Antibody Fv designs against a phenylacetic acid degradation protein

The target was a phenylacetic acid degradation protein from Bacteroidota: MEDRLKRLEQILKKDRFANHNEIRLVSVGIGTAVAEMPVSEKHLNGVNIIQGGALFTLADFAFAAASNSHGRIAVATQANITFFKGISSGKLTAVAKELNSGKTLSHYSVDIVDEKGVKIAYFTGAAFLKGEY

The starting Fv, with VH and VL each numbered sequentially: VH: EVQLVESGGGLVQPDGSLRLSCAVSGYGFSIFARWNWIRQTPGKGLEWVASVLSNGYTYYNPSVKGRITISRDGSKNTFYLQMNSLRAEDTAVYYCAKASLLFEGIGFNVWGQGTLVTVSS VL: DIQLTQSPSSLSASVGDRVTITCRASKSVNYVGLEFLNWYQQKPGRAPKLLIYAVSNLYSGVPSRFSGSGSGTHFTLTISSLQPEDFATYYCQQWNSDSFTFGQGTKVEIK

This is the structural model for those sequences.
């Protein structure tokens, strides 16, 4: 199990943008992943609420972990995010789940929630499945 | 297979300082793990002290924040617990432990044997 | 944060008995739909050993007589047929993204 994830580990470890945003992995399962991001001044937009790009980056990180958890290379082909609520502080949690996996395409949702479980954003992604790592 | 070995325990005077080390053998620091210090006393039982991630992010039990620092040295496969301003209640067996982030489980799946820290005058 | 209280604090049982240990949380052990509630066994002079993770999953190498169940604020560890090597103290533990906390322990004595 750990060997099939070695390449994913290197990819996530080297993700400078995710690291700059202080995104942290919480768990990885088969087709699932959970990540967290604290919200501080560097994440805020000009009206002092969470920047949409920061939310996208968090969701995309969890999506990458979940979609690549099968031991096949998964390349994002589509992503969409819907913003529900602004937030200026605290900690956000992204929960990625596999919705469907075919032979060449797989689909994921990512819910972003705050510390009280309030939905902040919703992300969907599609990944093209290639050979094994 | 990962193995953890603590060192640096011993007797220390109140208000003194001590640095504990946890040597990690086997696989190196992984993004799929958290590296932890946990202490145990008869009165308080098991108490999580601090965690460090492979990228250097740290988490602390509020009860020890400000006096205790966890850190890591990836080049030596070692992480540390620096304890300052020690008090009698810091007397405990200190374990280092690995928490796995795989398969939806965050449990301490590998432990060291523990090192005793005694704070007495 | 989340406090864990185990019951009983200690118990005595005979080899072959079914033993149940309860862990009660001060608030729901729910982290984005996941329950990170774990169980450990500790023998005198040794480090704790992981038995059960995420409520009900048996850790590798742990005998199948150990099982976990529960949800929300109530969780149980069950030993279906107590063996002489099961004399130990058992701890529940939770993680809620901020911290790890442990129950106070349950000592299981054979006799």
């Amino acid at each position: 199990m750990e060997d099939r994830l070695k390449r994913l580990e290197q990819i996530l470890k080297k993700d400078r943008f995710a690291n700059h945003n202080e995104i942290r992995l919480v768990s990885v399962g088969i087709g699932t992943a959970v990540a967290e991001m604290p919200v501080s001044e560097k994440h805020l937009n000009g009206v002092n609420i969470i920047q949409g790009g920061a939310l996208f980056t968090l969701a995309d990180f969890a999506f990458a972990a979940a979609s690549n958890s099968h031991g096949r290379i998964a390349v994002a082909t589509q992503a969409n995010i819907t913003f529900f609520k602004g937030i200026s502080s605290g900690k956000l949690t992204a929960v990625a789940k596999e919705l469907n996996s075919g032979k060449t395409l797989s689909h994921y949702s990512v819910d972003i929630v705050d510390e009280k479980g309030v939905k902040i954003a919703y992300f969907t992604g599609a990944a093209f499945l290639k050979g094994e790592y | 297979e990962v193995q953890l070995v603590e060192s640096g325990g011993g007797l220390v005077q109140p208000d003194g300082s001590l640095r504990l080390s946890c040597a990690v053998s086997g696989y190196g620091f992984s993004i799929f793990a958290r590296w932890n210090w946990i202490r145990q006393t008869p009165g308080k039982g098991l108490e999580w002290v601090a965690s460090v991630l492979s990228n250097g992010y740290t988490y602390y039990n509020p009860s020890v924040k400000g006096r205790i620092t966890i850190s890591r040295d990836g080049s030596k496969n070692t992480f540390y617990l620096q304890m300052n301003s020690l008090r009698a209640e810091d007397t405990a067996v200190y374990y280092c432990a690995k928490a796995s982030l795989l398969f939806e489980g965050i449990g301490f799946n590998v432990w060291g044997q523990g090192t005793l820290v005694t704070v007495s005058s | 944060d989340i406090q864990l209280t185990q019951s009983p604090s200690s118990l005595s049982a005979s080899v072959g008995d079914r033993v149940t240990i309860t862990c009660r949380a001060s608030k729901s052990v729910n982290y984005v739909g996941l329950e990170f509630l774990n169980w450990y066994q500790q023998k005198p002079g040794r480090a704790p050993k992981l038995l059960i993770y995420a409520v009900s999953n048996l850790y590798s190498g742990v005998p199948s007589r150990f099982s976990g169940s529960g949800s929300g604020t109530h969780f149980t560890l069950t030993i279906s047929s107590l063996q002489p090597e099961d004399f130990a103290t058992y701890y529940c533990q939770q993680w809620n993204s901020d911290s790890f906390t442990f129950g106070q322990g349950t000592k299981v004595e054979i006799k």

All structures and binding effects described here were predicted by computation, and none was measured.

The first design changed VH Leu101 to Met and VL Ser97 to Asp, and came out behind the starting Fv in the prediction, leaving that Fv as the reference. Met kept Leu's contacts with target Leu25, Val26 and Val28. Asp formed a salt bridge with target Lys91 but gave up Ser's hydrogen bond to target Glu36, where a second negative charge may be unwelcome.

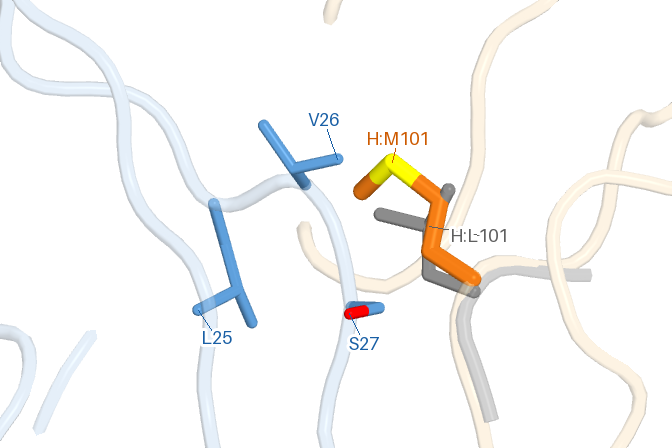
VH Leu101 to Met beside target Leu25, Val26 and Ser27, with the old side chain gray, the new one orange and the target blue. In every panel, a dashed line is a polar contact in that particular model; only those that persist from model to model count as bonds in the text.

Replacing VH Phe29 and VH Phe32 with Tyr gave a much poorer predicted binder, which was dropped. Phe29 had only grazed the target, while Phe32 had lain against target Leu5, Glu9, Leu25 and Val28. The variant could not be placed reliably, so no new contacts explained the loss.

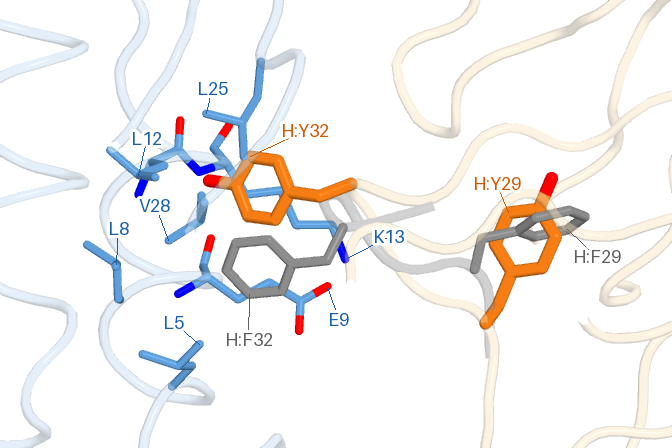
VH Phe29 to Tyr and Phe32 to Tyr, overlaid on the earlier design's pose near target Leu5, Glu9, Lys13 and Leu25.

A design with VH Leu53 to Phe and VL Tyr31 to Asp ranked lower and was set aside. Phe rested on target Arg24 as Leu had. Tyr31 had covered target Val26, Val34 and Thr93 and hydrogen-bonded to Glu36, whereas Asp made no lasting contact. A short acid plausibly suited this partly hydrophobic, partly acidic patch poorly.

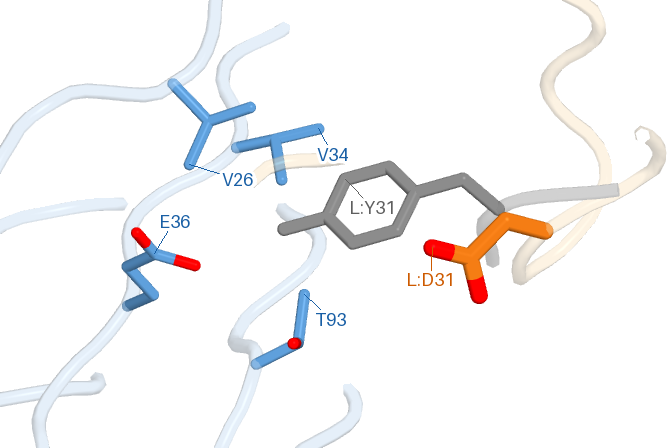
VL Tyr31 to Asp with target Val26, Val34, Glu36 and Thr93.

VH Phe103 to Tyr, together with VL Phe36 to Ser, was predicted to stabilize the complex, and this design became the reference. Phe103 had contacted target Met1 and Ile30 and shared a backbone hydrogen bond with Val28, but Tyr only brushed the target. Ser36 lost Phe's faint contact with target Ser27. VH Tyr57 gained a hydrogen bond to target Arg24 while losing other contacts, leaving no clear explanation for the gain.

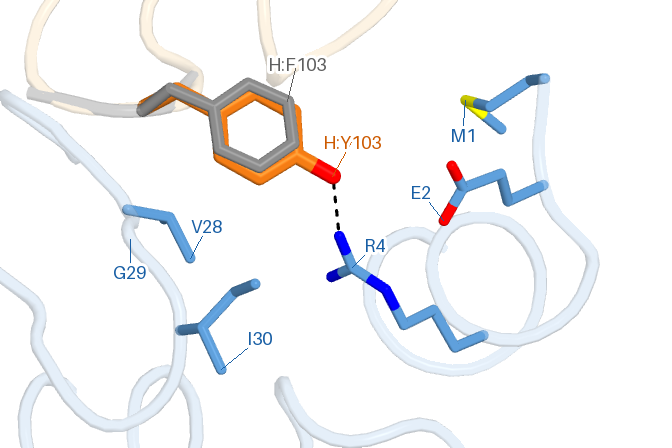
VH Phe103 to Tyr near target Met1, Glu2, Val28 and Ile30.

Changing VH Tyr57 to Asp and VH Leu101 to Val was expected to hurt badly, so the reference stood. Asp scarcely reached target Arg24, which Tyr had both leaned on and hydrogen-bonded. Val kept the backbone bond to target Val28 and the contact with Val26 but no longer reached Leu25. Either shorter side chain could have contributed.

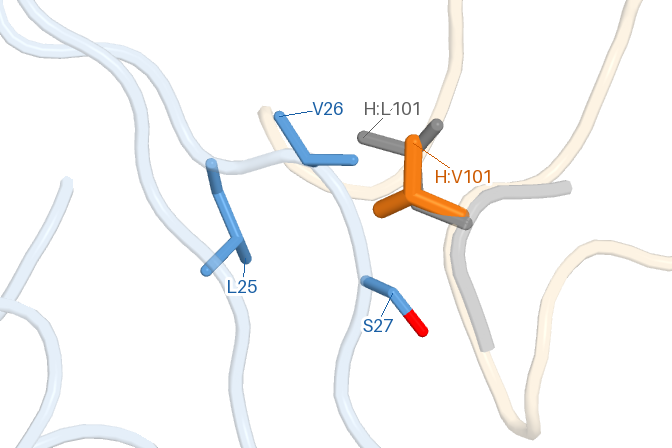
VH Leu101 to Val beside target Leu25, Val26 and Ser27.

With VH Tyr27 to Ser, the prediction was essentially unchanged, and the replacement was not kept. Neither residue held a consistent contact with the target, so the ring seemed dispensable here.

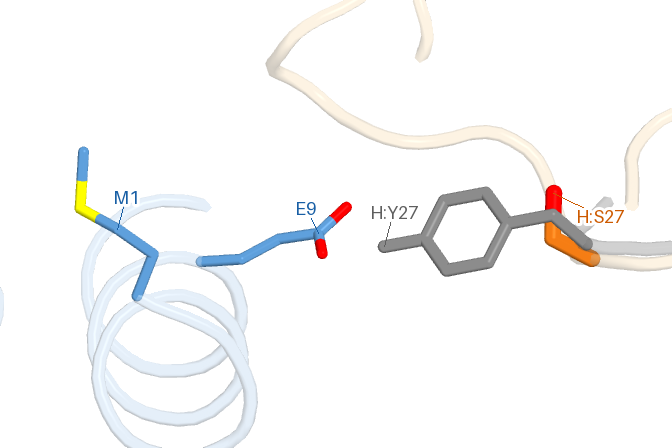
VH Tyr27 to Ser near target Met1 and Glu9.

Combining VH Tyr27 to Asn with VH Tyr57 to Asp put the design far behind in the prediction, and it was discarded. Position 27 stayed clear of the target, while Asp57 traded Tyr's packing and hydrogen bond for a salt bridge with target Arg24. Since Ser27 had been tolerated and both Asp57 designs fared badly, Asp57 was the likelier cause. A charge pair apparently could not substitute for a large side chain.

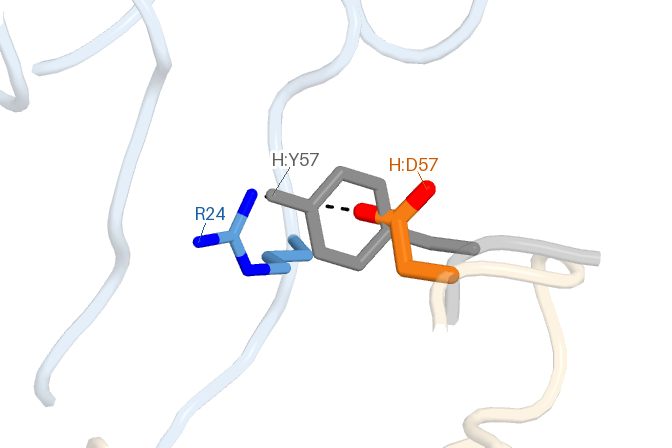
VH Tyr57 to Asp with target Arg24.

VH Ala99 to Phe ranked higher and was carried into the reference. Neither side chain engaged the target directly. However, VH Tyr27 now met target Lys6, VH Arg34 formed a salt bridge with target Glu36, and VH Tyr59 moved its hydrogen bond from target Arg24 to Glu36. The larger residue may have helped by repositioning the neighboring loops.

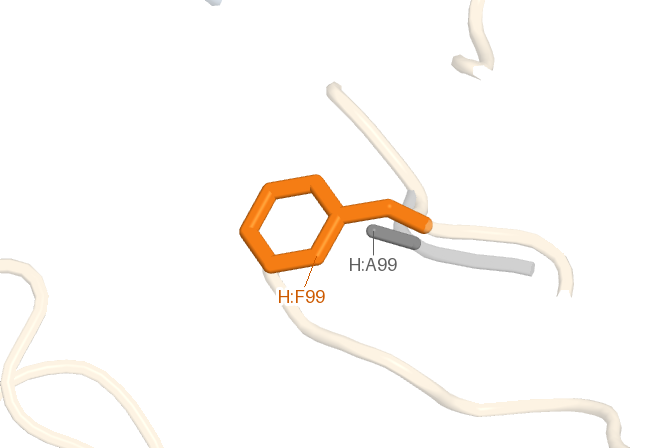
VH Ala99 to Phe, with no target residue close enough to be drawn.

Shortening VL Val32 to Ala left the design level with the reference, which was retained. Ala still touched target Thr93 but lost Val95, while VL Tyr31 picked up target Val26. The Val95 contact appeared to be minor or easily offset.

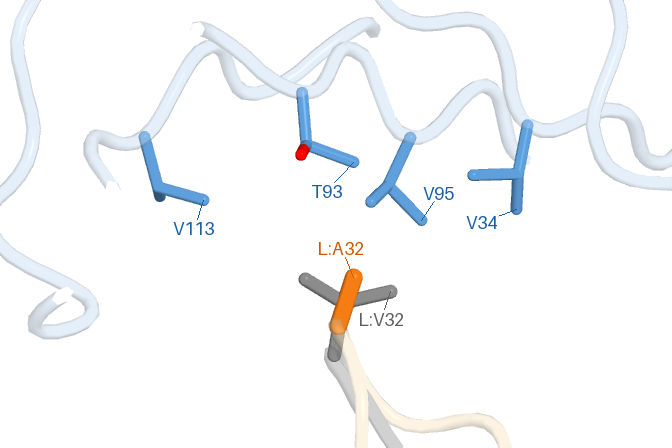
VL Val32 to Ala with target Val34, Thr93, Val95 and Val113.

VH Phe32 to Tyr, on its own, made no real difference to the prediction and was not adopted. The ring stayed against target Met1, Leu5, Glu9, Leu25 and Val28, lost Leu8, and added hydrogen bonds to the backbone of Leu5 and Glu9. These may have just repaid the cost of burying a hydroxyl. The earlier double Tyr loss thus pointed toward position 29 or the pairing, although the background had changed.

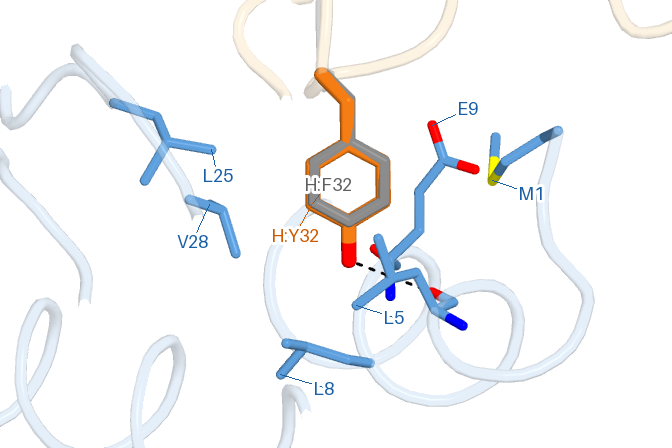
VH Phe32 to Tyr among target Met1, Leu5, Leu8, Glu9, Leu25 and Val28.

The design with VH Ser54 to Trp and VH Tyr103 to Val came out ahead in the prediction and took over as the reference. Trp reached target Lys13, which Ser had not, and an indole offers a broad face for lysine's long side chain. Val kept the backbone hydrogen bond that Tyr by then made to target Val28, and added packing against Val28 and Gly29. VH Tyr59 also regained target Arg24. Neither replacement was tested alone, so the credit could not be divided.

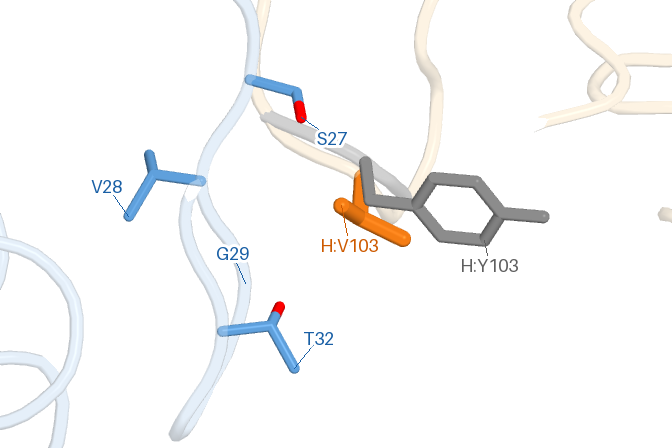
VH Tyr103 to Val beside target Ser27, Val28, Gly29 and Thr32.

VH Tyr27 to Phe with VH Asn55 to Ser ranked about equally, and neither was kept. Tyr27 had settled against target Met1, Lys6 and Glu9, hydrogen-bonding to the last, but Phe only skimmed Lys6. Ser lost Asn's hydrogen bond to target Asn19, which VH Trp54 now touched. These polar contacts seemed to count for little.

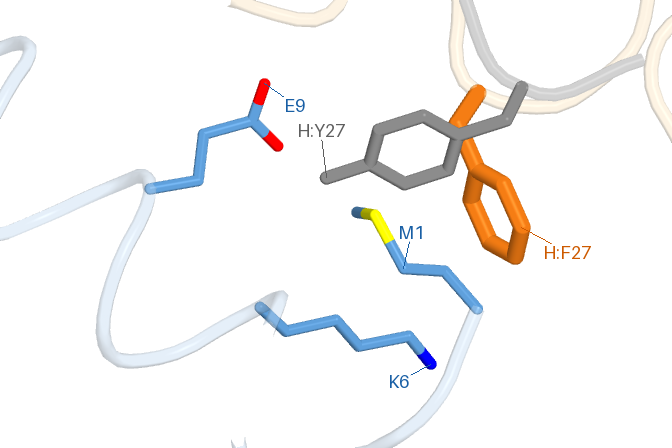
VH Tyr27 to Phe with target Met1, Lys6 and Glu9.

Replacing VH Phe29 with Leu and VH Leu101 with Ser was predicted to destabilize the complex severely, and the reference was unchanged. Phe29's backbone had hydrogen-bonded to target Lys13, and Leu101 had covered target Leu25 and Val26. No dependable binding geometry emerged. Ser would offer those hydrophobic residues little, and Phe29 may support its own loop, but the two effects could not be separated.

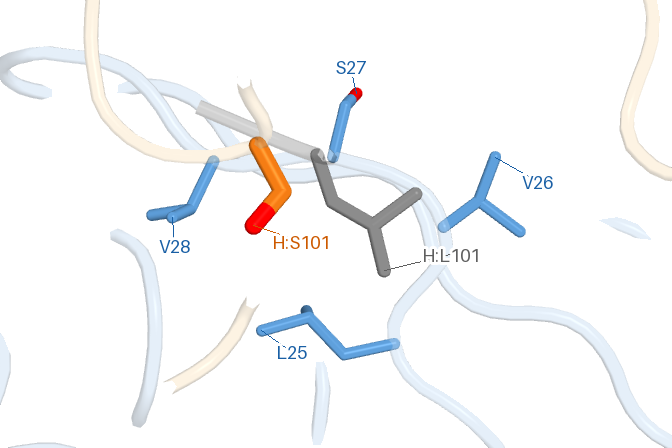
VH Leu101 to Ser beside target Leu25, Val26, Ser27 and Val28.

The prediction hardly moved for VH Ile31 to Val with VL Trp95 to Tyr, so this design was not taken further. Val kept the backbone bond and packing with target Glu9 but lost Leu12 and Lys13. Tyr stayed on target Val26 and added a hydrogen bond to its backbone. The loss and gain may have cancelled, or both may have been small.

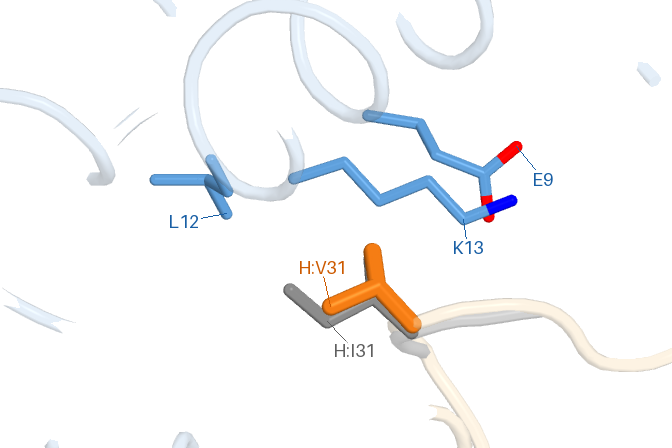
VH Ile31 to Val with target Glu9, Leu12 and Lys13.

VH Tyr57 to Arg was a comparable predicted binder and did not displace the reference. Tyr had lain against target Glu22 and Arg24 and hydrogen-bonded to the Asn19 backbone. Arg instead contacted target Glu22 and Pro38 and bonded to the Glu22 backbone. Set against the Asp designs, this suggested that reach, or avoiding an acid, mattered more than a ring.

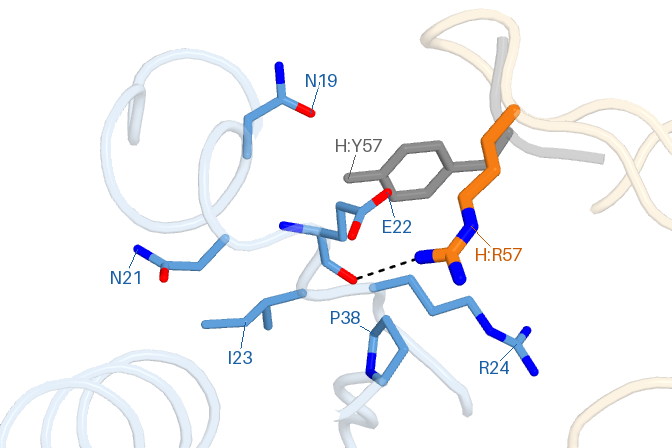
VH Tyr57 to Arg near target Asn19, Glu22, Arg24 and Pro38.

VH Phe32 to Tyr, made on the current reference, again tied in the prediction and was left out. As before, it exchanged contact with target Leu8 for hydrogen bonds to the backbone of Leu5 and Glu9.

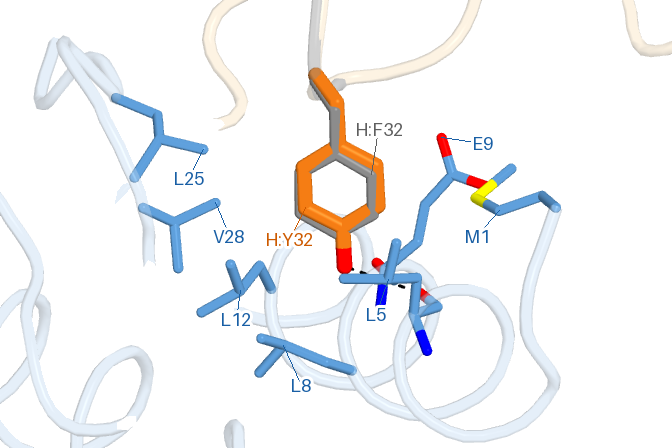
VH Phe32 to Tyr among target Leu5, Leu8, Glu9, Leu12, Leu25 and Val28.

The best design overall carried VH Ser54 to Trp, VH Ala99 to Phe, VH Phe103 to Val and VL Phe36 to Ser. It ranked far higher than the starting Fv, with a confidently predicted interface.

Its sequence was: VH: EVQLVESGGGLVQPDGSLRLSCAVSGYGFSIFARWNWIRQTPGKGLEWVASVLWNGYTYYNPSVKGRITISRDGSKNTFYLQMNSLRAEDTAVYYCAKFSLLVEGIGFNVWGQGTLVTVSS VL: DIQLTQSPSSLSASVGDRVTITCRASKSVNYVGLESLNWYQQKPGRAPKLLIYAVSNLYSGVPSRFSGSGSGTHFTLTISSLQPEDFATYYCQQWNSDSFTFGQGTKVEIK

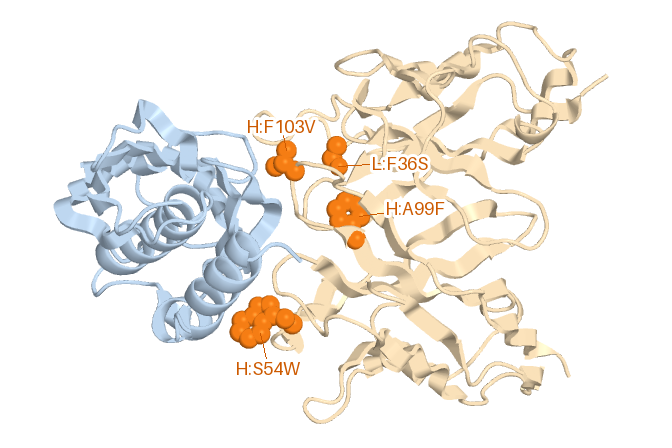
The final complex, with the target pale blue, the Fv pale orange and side chains that differ from the start as orange spheres.

The predictions favored hydrophobic cover for target Leu5, Leu25, Val26 and Val28. That meant Phe or Tyr at VH 32, Leu at VH 101 and an aromatic at VL 95, with backbone hydrogen bonds from VH 101 and 103 to target Val28. Val at VH 103 and Trp at VH 54 were favored as a pair, as was Phe at VH 99 away from the target. Around target Glu22 and Arg24, VH 57 did best with a long side chain, Tyr or Arg. Target Glu36 and Lys91 were met by VH Arg34, VL Ser97 and VL Asp98.

The predictions argued against Asp at VH 57, VL 31 or VL 97, and against replacing VH Phe29 or Leu101, though each was tested only alongside another replacement. VH 27 and VL 32 tolerated smaller residues, and an added hydrogen bond or salt bridge did not by itself ensure a better predicted binder.